A tryptophan, set in a loop just beyond a glycine-rich strand and near a helix, is the most distinctive residue of the site considered here. The target is an NADP-dependent oxidoreductase domain-containing protein from a Gammaproteobacteria bacterium, possibly a single domain of it, and the binder is an 80-residue miniprotein. Every structure and every effect on binding described here is a computer prediction, not a measurement.

Target sequence: MPLLGLGTWAAQPGGETRDAVAFALETGYRHIDTAKMYGNEQDVGEAVRQSSIPRQEIFVTTKLWDSDQGYQTAHDAFDRSMDQLGLEYIDLYLIHWPVEKLRNDSWRALNNIKESGRTRSIGVSNFSHKHLQELYSIQIYSL

Starting binder: MRERKLAKGWLTLAEVRAMMRDIVAAGLRETFVDFLKPREIDGEKRYGVVLTLRIDEDVEEPAYRALAARLRERFGLERP

Co-folded model of the target and the binder:
Amino acid sequence: MPLLGLGTWAAQPGGETRDAVAFALETGYRHIDTAKMYGNEQDVGEAVRQSSIPRQEIFVTTKLWDSDQGYQTAHDAFDRSMDQLGLEYIDLYLIHWPVEKLRNDSWRALNNIKESGRTRSIGVSNFSHKHLQELYSIQIYSL
Amino acid sequence: MRERKLAKGWLTLAEVRAMMRDIVAAGLRETFVDFLKPREIDGEKRYGVVLTLRIDEDVEEPAYRALAARLRERFGLERP
């Protein structure tokens, strides 16, 4: 994972997001971080696709939002994120926040998405130590 | 991964671009620049920015603090 990254949390949809991502890539950033909740995945995807930097050198992260958590809903949300990005794959797909009762189902969906090759890695964001312990127990069982 | 916020403020687009160039020129690679919604401040459109250190270990933390101090001074950014 490239360590120098651009977070697009507050970048407006449209030209501002495209220009910010294009400038970041031109300047030497190689990690672009977006999320479904940011509403700018289409603009991020456009800037990545239009860049002269080879796609394999760009690390793209997006995130599953709270209202999309669940097994089938996470799969559907991922498909919509990929449609917005217009990329064949992303590098990292994260659960944005832990959601009671649904996060294990979301994690199962993310594992299936990783196995499909459409995301290279999966992970979590804003999880506490307790939430991580729960995921570790699920991961161990899957081995 | 650990996050440590180092600086925040409200910058014009030109200042954001200058700050991003300074970060790259410093050669310190474990930073994120996050944007907040733009606001009009003193008749100018300004973007909220947060400079964050994101690393798995505390290697070279003094260098990142020194960079943050220089950026805070040059761009009028605050401690978070």

At the outset, the binder's second strand pairs with target G5 and G7, and its L36 rests on that tryptophan, W9. Its first helix lies against target F23, A24, T27 and Y29, while its third strand reaches target E16 and D33. Each design is compared with the running best, and all swaps are in the binder.

The first design, R29V, is inferior by the score to the starting binder. In a binder loop, R29 makes a backbone hydrogen bond with target L4, and with valine no reliable pose emerges. That bond does not use the arginine side chain, so the contacts leave the decline unexplained.

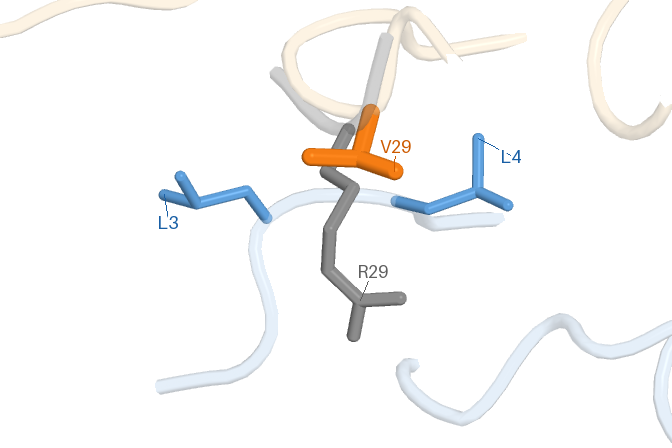
R29V near target L3 and L4, with the old side chain gray, the new one orange and the target's residues blue. These views use one predicted model apiece and draw its polar contacts as dashes; the text counts only contacts that most of the models share.

V33A scores about level with the start. V33, in the second strand, bonds through its backbone to target G5 and G7. Alanine could do the same, but the model cannot place this design with confidence, and it is set aside.

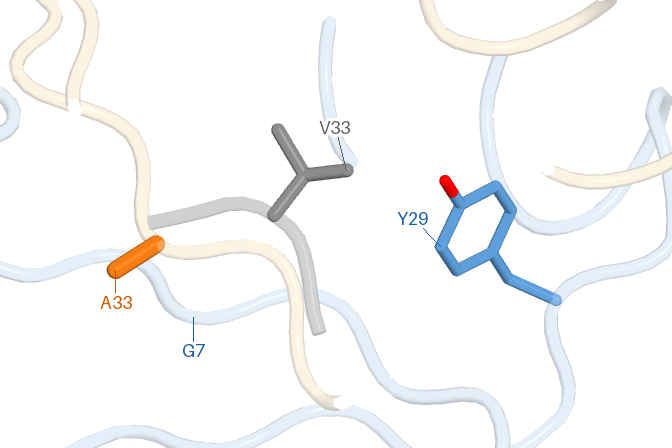
V33A beside target G7 and Y29.

By the score, F32W is superior, and it becomes the running best. Like the phenylalanine, this second-strand tryptophan packs on target G5, L6, G7 and H31, and it also reaches D33. Binder K45 gains packing on target E16, while binder R54 loses its salt bridge to target D33. Glycines leave a strand's surface open, and the broader ring probably covers it more fully.

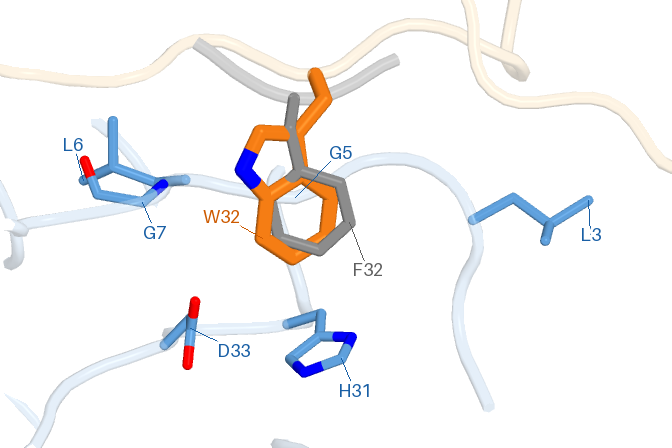
F32W with target L3, G5, L6, G7, H31 and D33.

R29P+E30N+P38S leaves the score essentially unchanged and is not kept. In the binder's loop, P29 packs on target L3 and N30 forms a backbone bond with it. In the second strand, position 38 exchanges packing on target Q12 for a hydrogen bond to E16. Binder K45 and Y47 lose their packing and hydrogen bond to E16, respectively, so gains and losses may cancel.

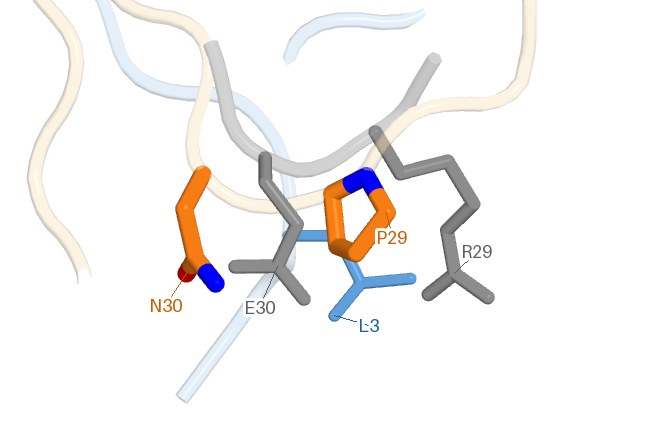
R29P and E30N beside target L3.

M20K+E30D+K37E proves far inferior by the score, and its placement is uncertain. Beforehand, binder M20 in the first helix packs on target F23, A24 and Y29, binder K37 packs and backbone-bonds with target A10, and binder E30 has no steady contact. A charge in methionine's nonpolar niche is a plausible cause, though the three swaps cannot be separated.

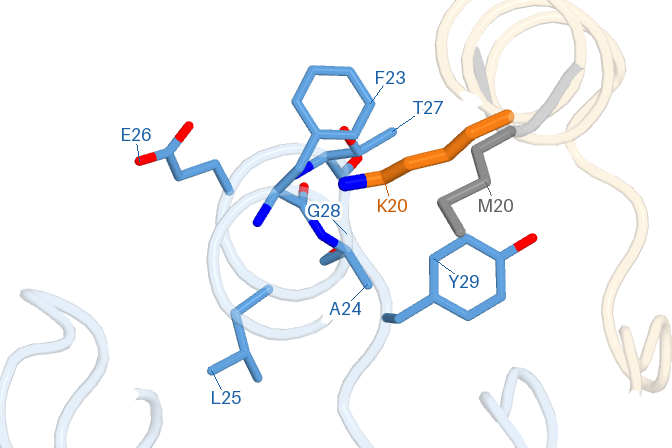
M20K, laid onto the earlier pose, with target residues F23 through Y29.

With I23V the score holds steady, and isoleucine stays. Either side chain, on the first helix, only grazes target L4 and Y29, so one carbon fewer seems to matter little.

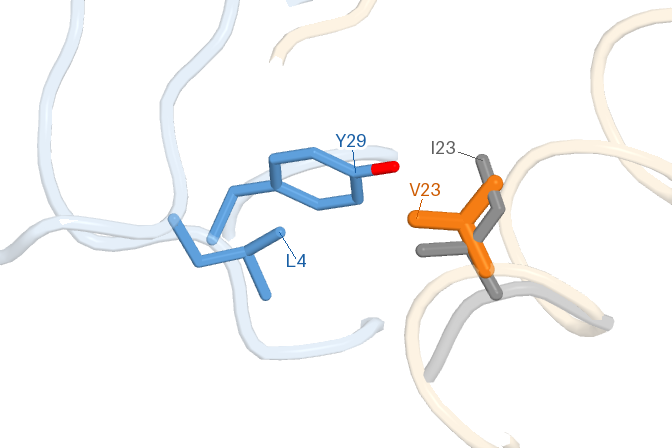
I23V near target L4 and Y29.

The score rates R17W+T31A+D34V+L36I far inferior to the running best. The swaps alter R17, which lies on target F23, T31, which backbone-bonds to target G5, and D34 and L36, both packed on target W9. No dependable pose remains. Branching close to the backbone in valine and isoleucine might spoil the fit around W9, but no single swap can be blamed.

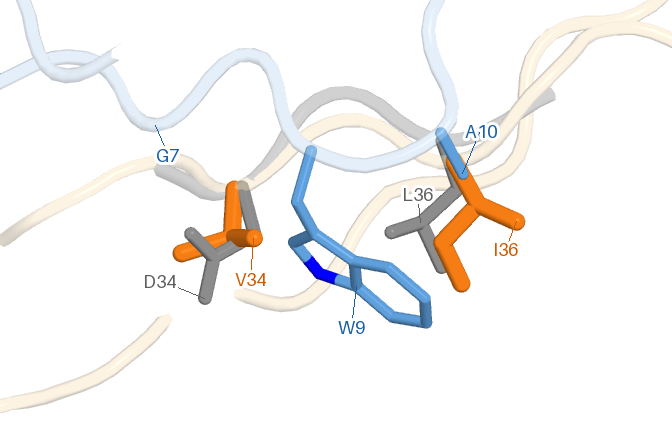
L36I and D34V, laid onto the earlier pose, with target G7, W9 and A10.

V33A, now made alongside W32, is neither superior nor inferior by the score and is dropped. Alanine keeps the backbone bonds to target G5 and G7 but gives up valine's packing on target L6 and Y29, and binder K45 no longer packs on target E16. The backbone pairing appears to be this position's main contribution.

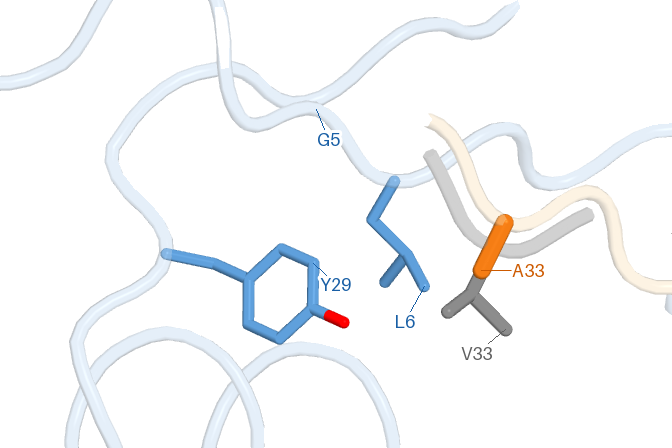
V33A with target G5, L6 and Y29.

F35L is superior by the score and is carried forward. This second-strand position retains its backbone bond with target G7 and loses the ring's packing on target A11 and A20. Fewer contacts do not explain a gain, although the smaller leucine may sit more comfortably there.

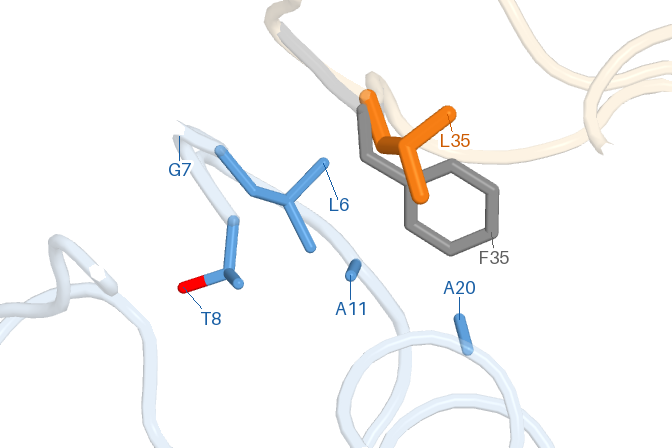
F35L among target L6, G7, T8, A11 and A20.

R17K+V24A+T31A+V49P comes out superior by the score, and all four swaps join the running best. On the first helix, K17 packs on target F23 as arginine does, while binder A24 only brushes the T27 and Y29 that valine packs against. A31 backbone-bonds with target L3 and G5, where threonine by this stage makes only glancing contact. Position 49, in the third strand, has no steady contact either way.

Elsewhere, binder M20 gains a backbone hydrogen bond to target Y29, binder R21 packs on target T27, and binder R29 backbone-bonds with target L3. Smaller side chains may let the partners settle closer, but the credit belongs to the group.

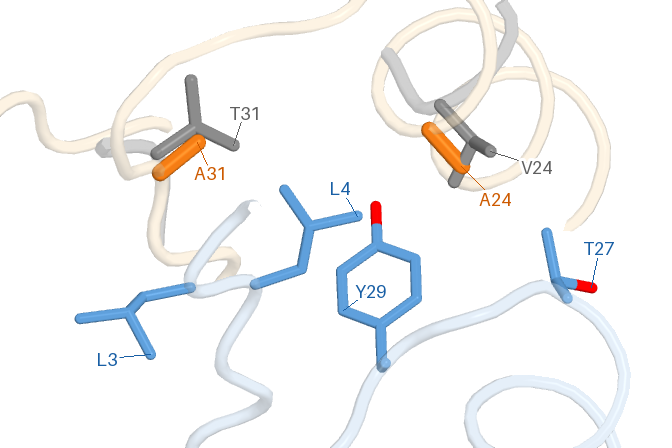
V24A and T31A with target L3, L4, T27 and Y29.

D56E makes no real difference to the score and is left behind. Neither acid at this loop position holds a contact with the target, though binder V33 loses its packing on target L6.

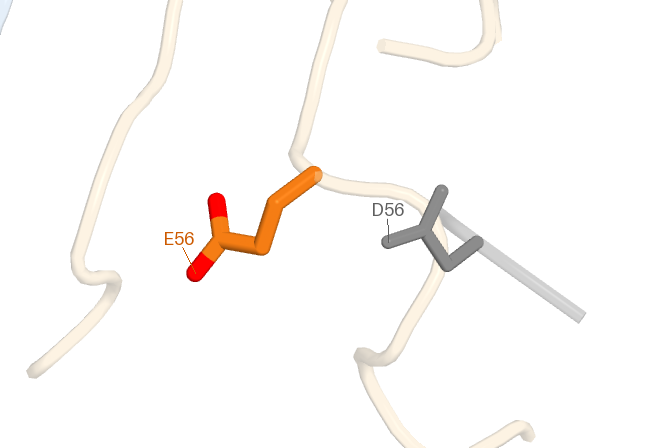
D56E, with the old binder laid onto the new pose and no target residue close enough to draw.

For A24H, the score is inferior, so alanine remains. The histidine hydrogen-bonds to the backbone of target T27 and packs on T27 and G28. However, binder R21 loses its packing on target T27, binder V33 its packing on target Y29, and binder R29 its backbone bond to target L3. The bulky ring seems to buy local contacts by displacing the wider interface.

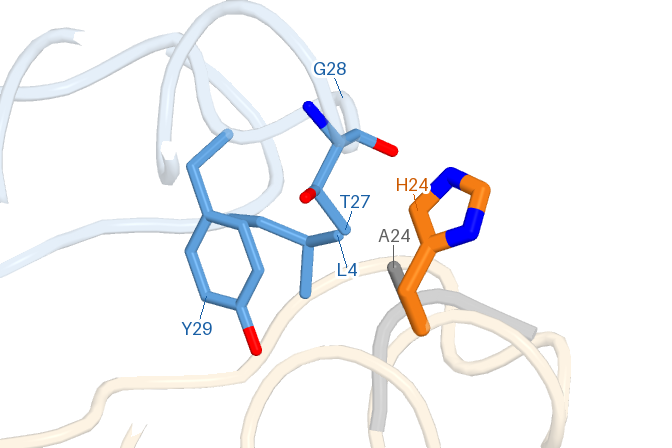
A24H with target L4, T27, G28 and Y29.

V50E+L53V+P80V yields a superior score and takes over as the running best. Positions 50 and 53 lie in the third strand and 80 ends the chain, and none has a steady target contact before or after. Yet binder M20 now packs on target L6, L35 backbone-bonds with target A10, and P38 packs on A10, while binder R21 leaves target T27. The effect is presumably indirect, perhaps through the binder's own fold, and cannot be assigned to one swap.

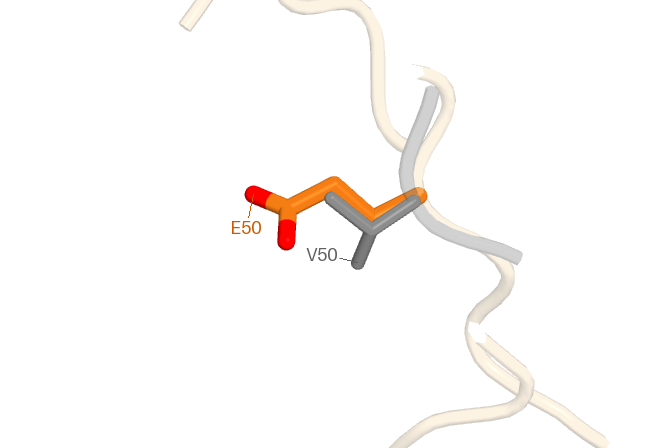
V50E, with no target residue close enough to draw.

K17S+M20Q+L36I is far inferior by the score, with no trustworthy pose. It replaces K17 on target F23, M20 among target L6, F23, A24 and Y29, and L36 on target W9. Short serine and polar glutamine plausibly cover the nonpolar patch poorly. Still, L36I also appears in an earlier steep decline and is never tested alone, so the cause remains open.

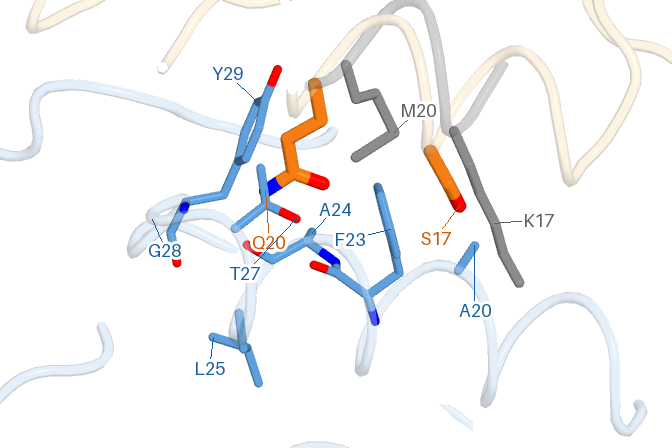
M20Q and K17S, laid onto the earlier pose, with target A20, F23, A24, L25, T27, G28 and Y29.

I55L ties with the running best, near enough, and is not adopted. It exchanges similar nonpolar side chains in the third strand, neither in steady contact with the target.

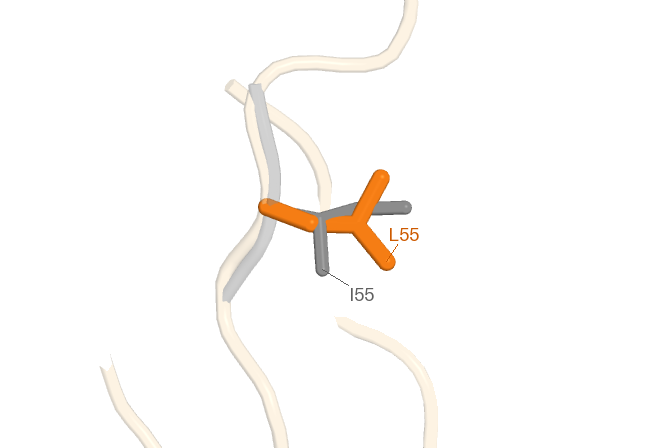
I55L, with no target residue near enough to show.

I23V, repeated on the current binder, again scores about the same and is not retained. Its contact with target L4 and Y29 stays marginal. Binder K17 gains a salt bridge to target D19, and W32 loses its packing on target G7.

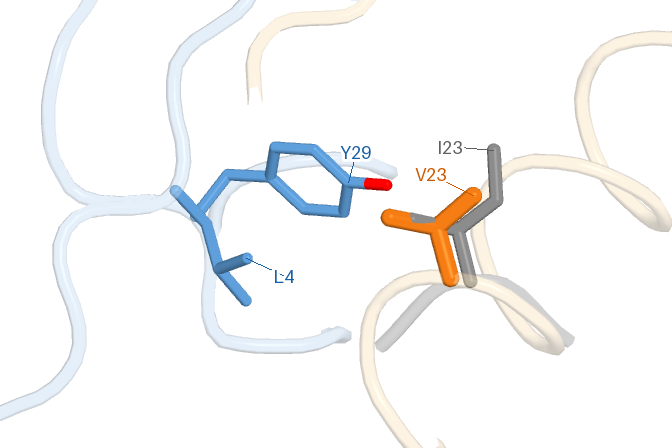
I23V beside target L4 and Y29.

The score finds P38A superior, and the swap is kept. Proline packs on target A10, which alanine only skims. Binder K17 gains the salt bridge to target D19 and W32 loses target G7, but the same changes accompany I23V without benefit, so they do not account for the gain. Removing proline's rigid ring may ease the second strand.

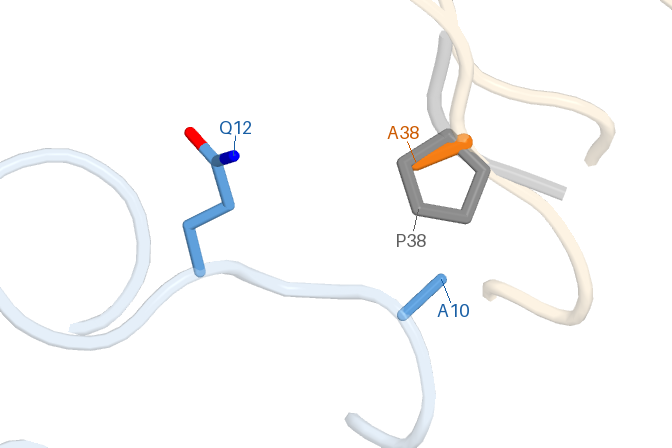
P38A near target A10 and Q12.

This last design is the overall best, far superior by the score to the start, with a confidently predicted interface. It carries R17K+V24A+T31A+F32W+F35L+P38A+V49P+V50E+L53V+P80V.

Final binder: MRERKLAKGWLTLAEVKAMMRDIAAAGLREAWVDLLKAREIDGEKRYGPELTVRIDEDVEEPAYRALAARLRERFGLERV

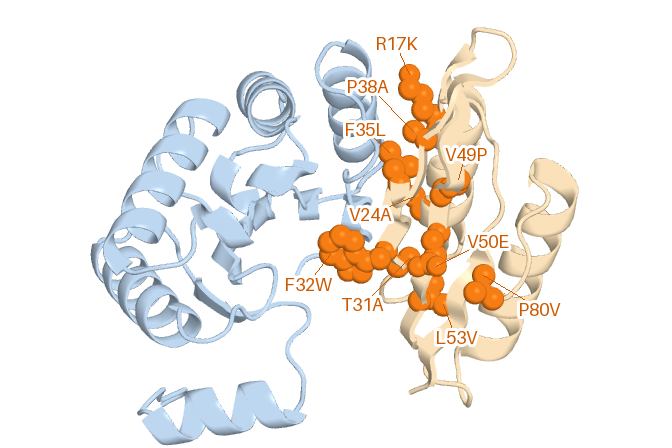
The final complex, with the target pale blue, the binder pale orange and side chains that differ from the start as orange spheres.

For this target, the predictions favor a binder strand whose backbone, at positions 31, 33 and 35, pairs with target L3, G5, G7 and A10. Single swaps support a broad tryptophan at 32, over target G5, L6, H31 and D33, leucine rather than phenylalanine at 35, and alanine rather than proline at 38. Position 33 accepts valine or alanine, and binder L36 covers target W9. On the helix, the favored arrangement has nonpolar methionine at 20 against target L6, F23, A24 and Y29, a long basic side chain at 17 across target F23 and D19, and a small residue at 24. Binder K45 and Y47 complete the interface at target E16.

The predictions disfavor bulky histidine at binder position 24 and, in the starting context, valine at 29. They also suggest avoiding charged or polar residues at 20 and isoleucine at 36, although that evidence comes only from combined swaps.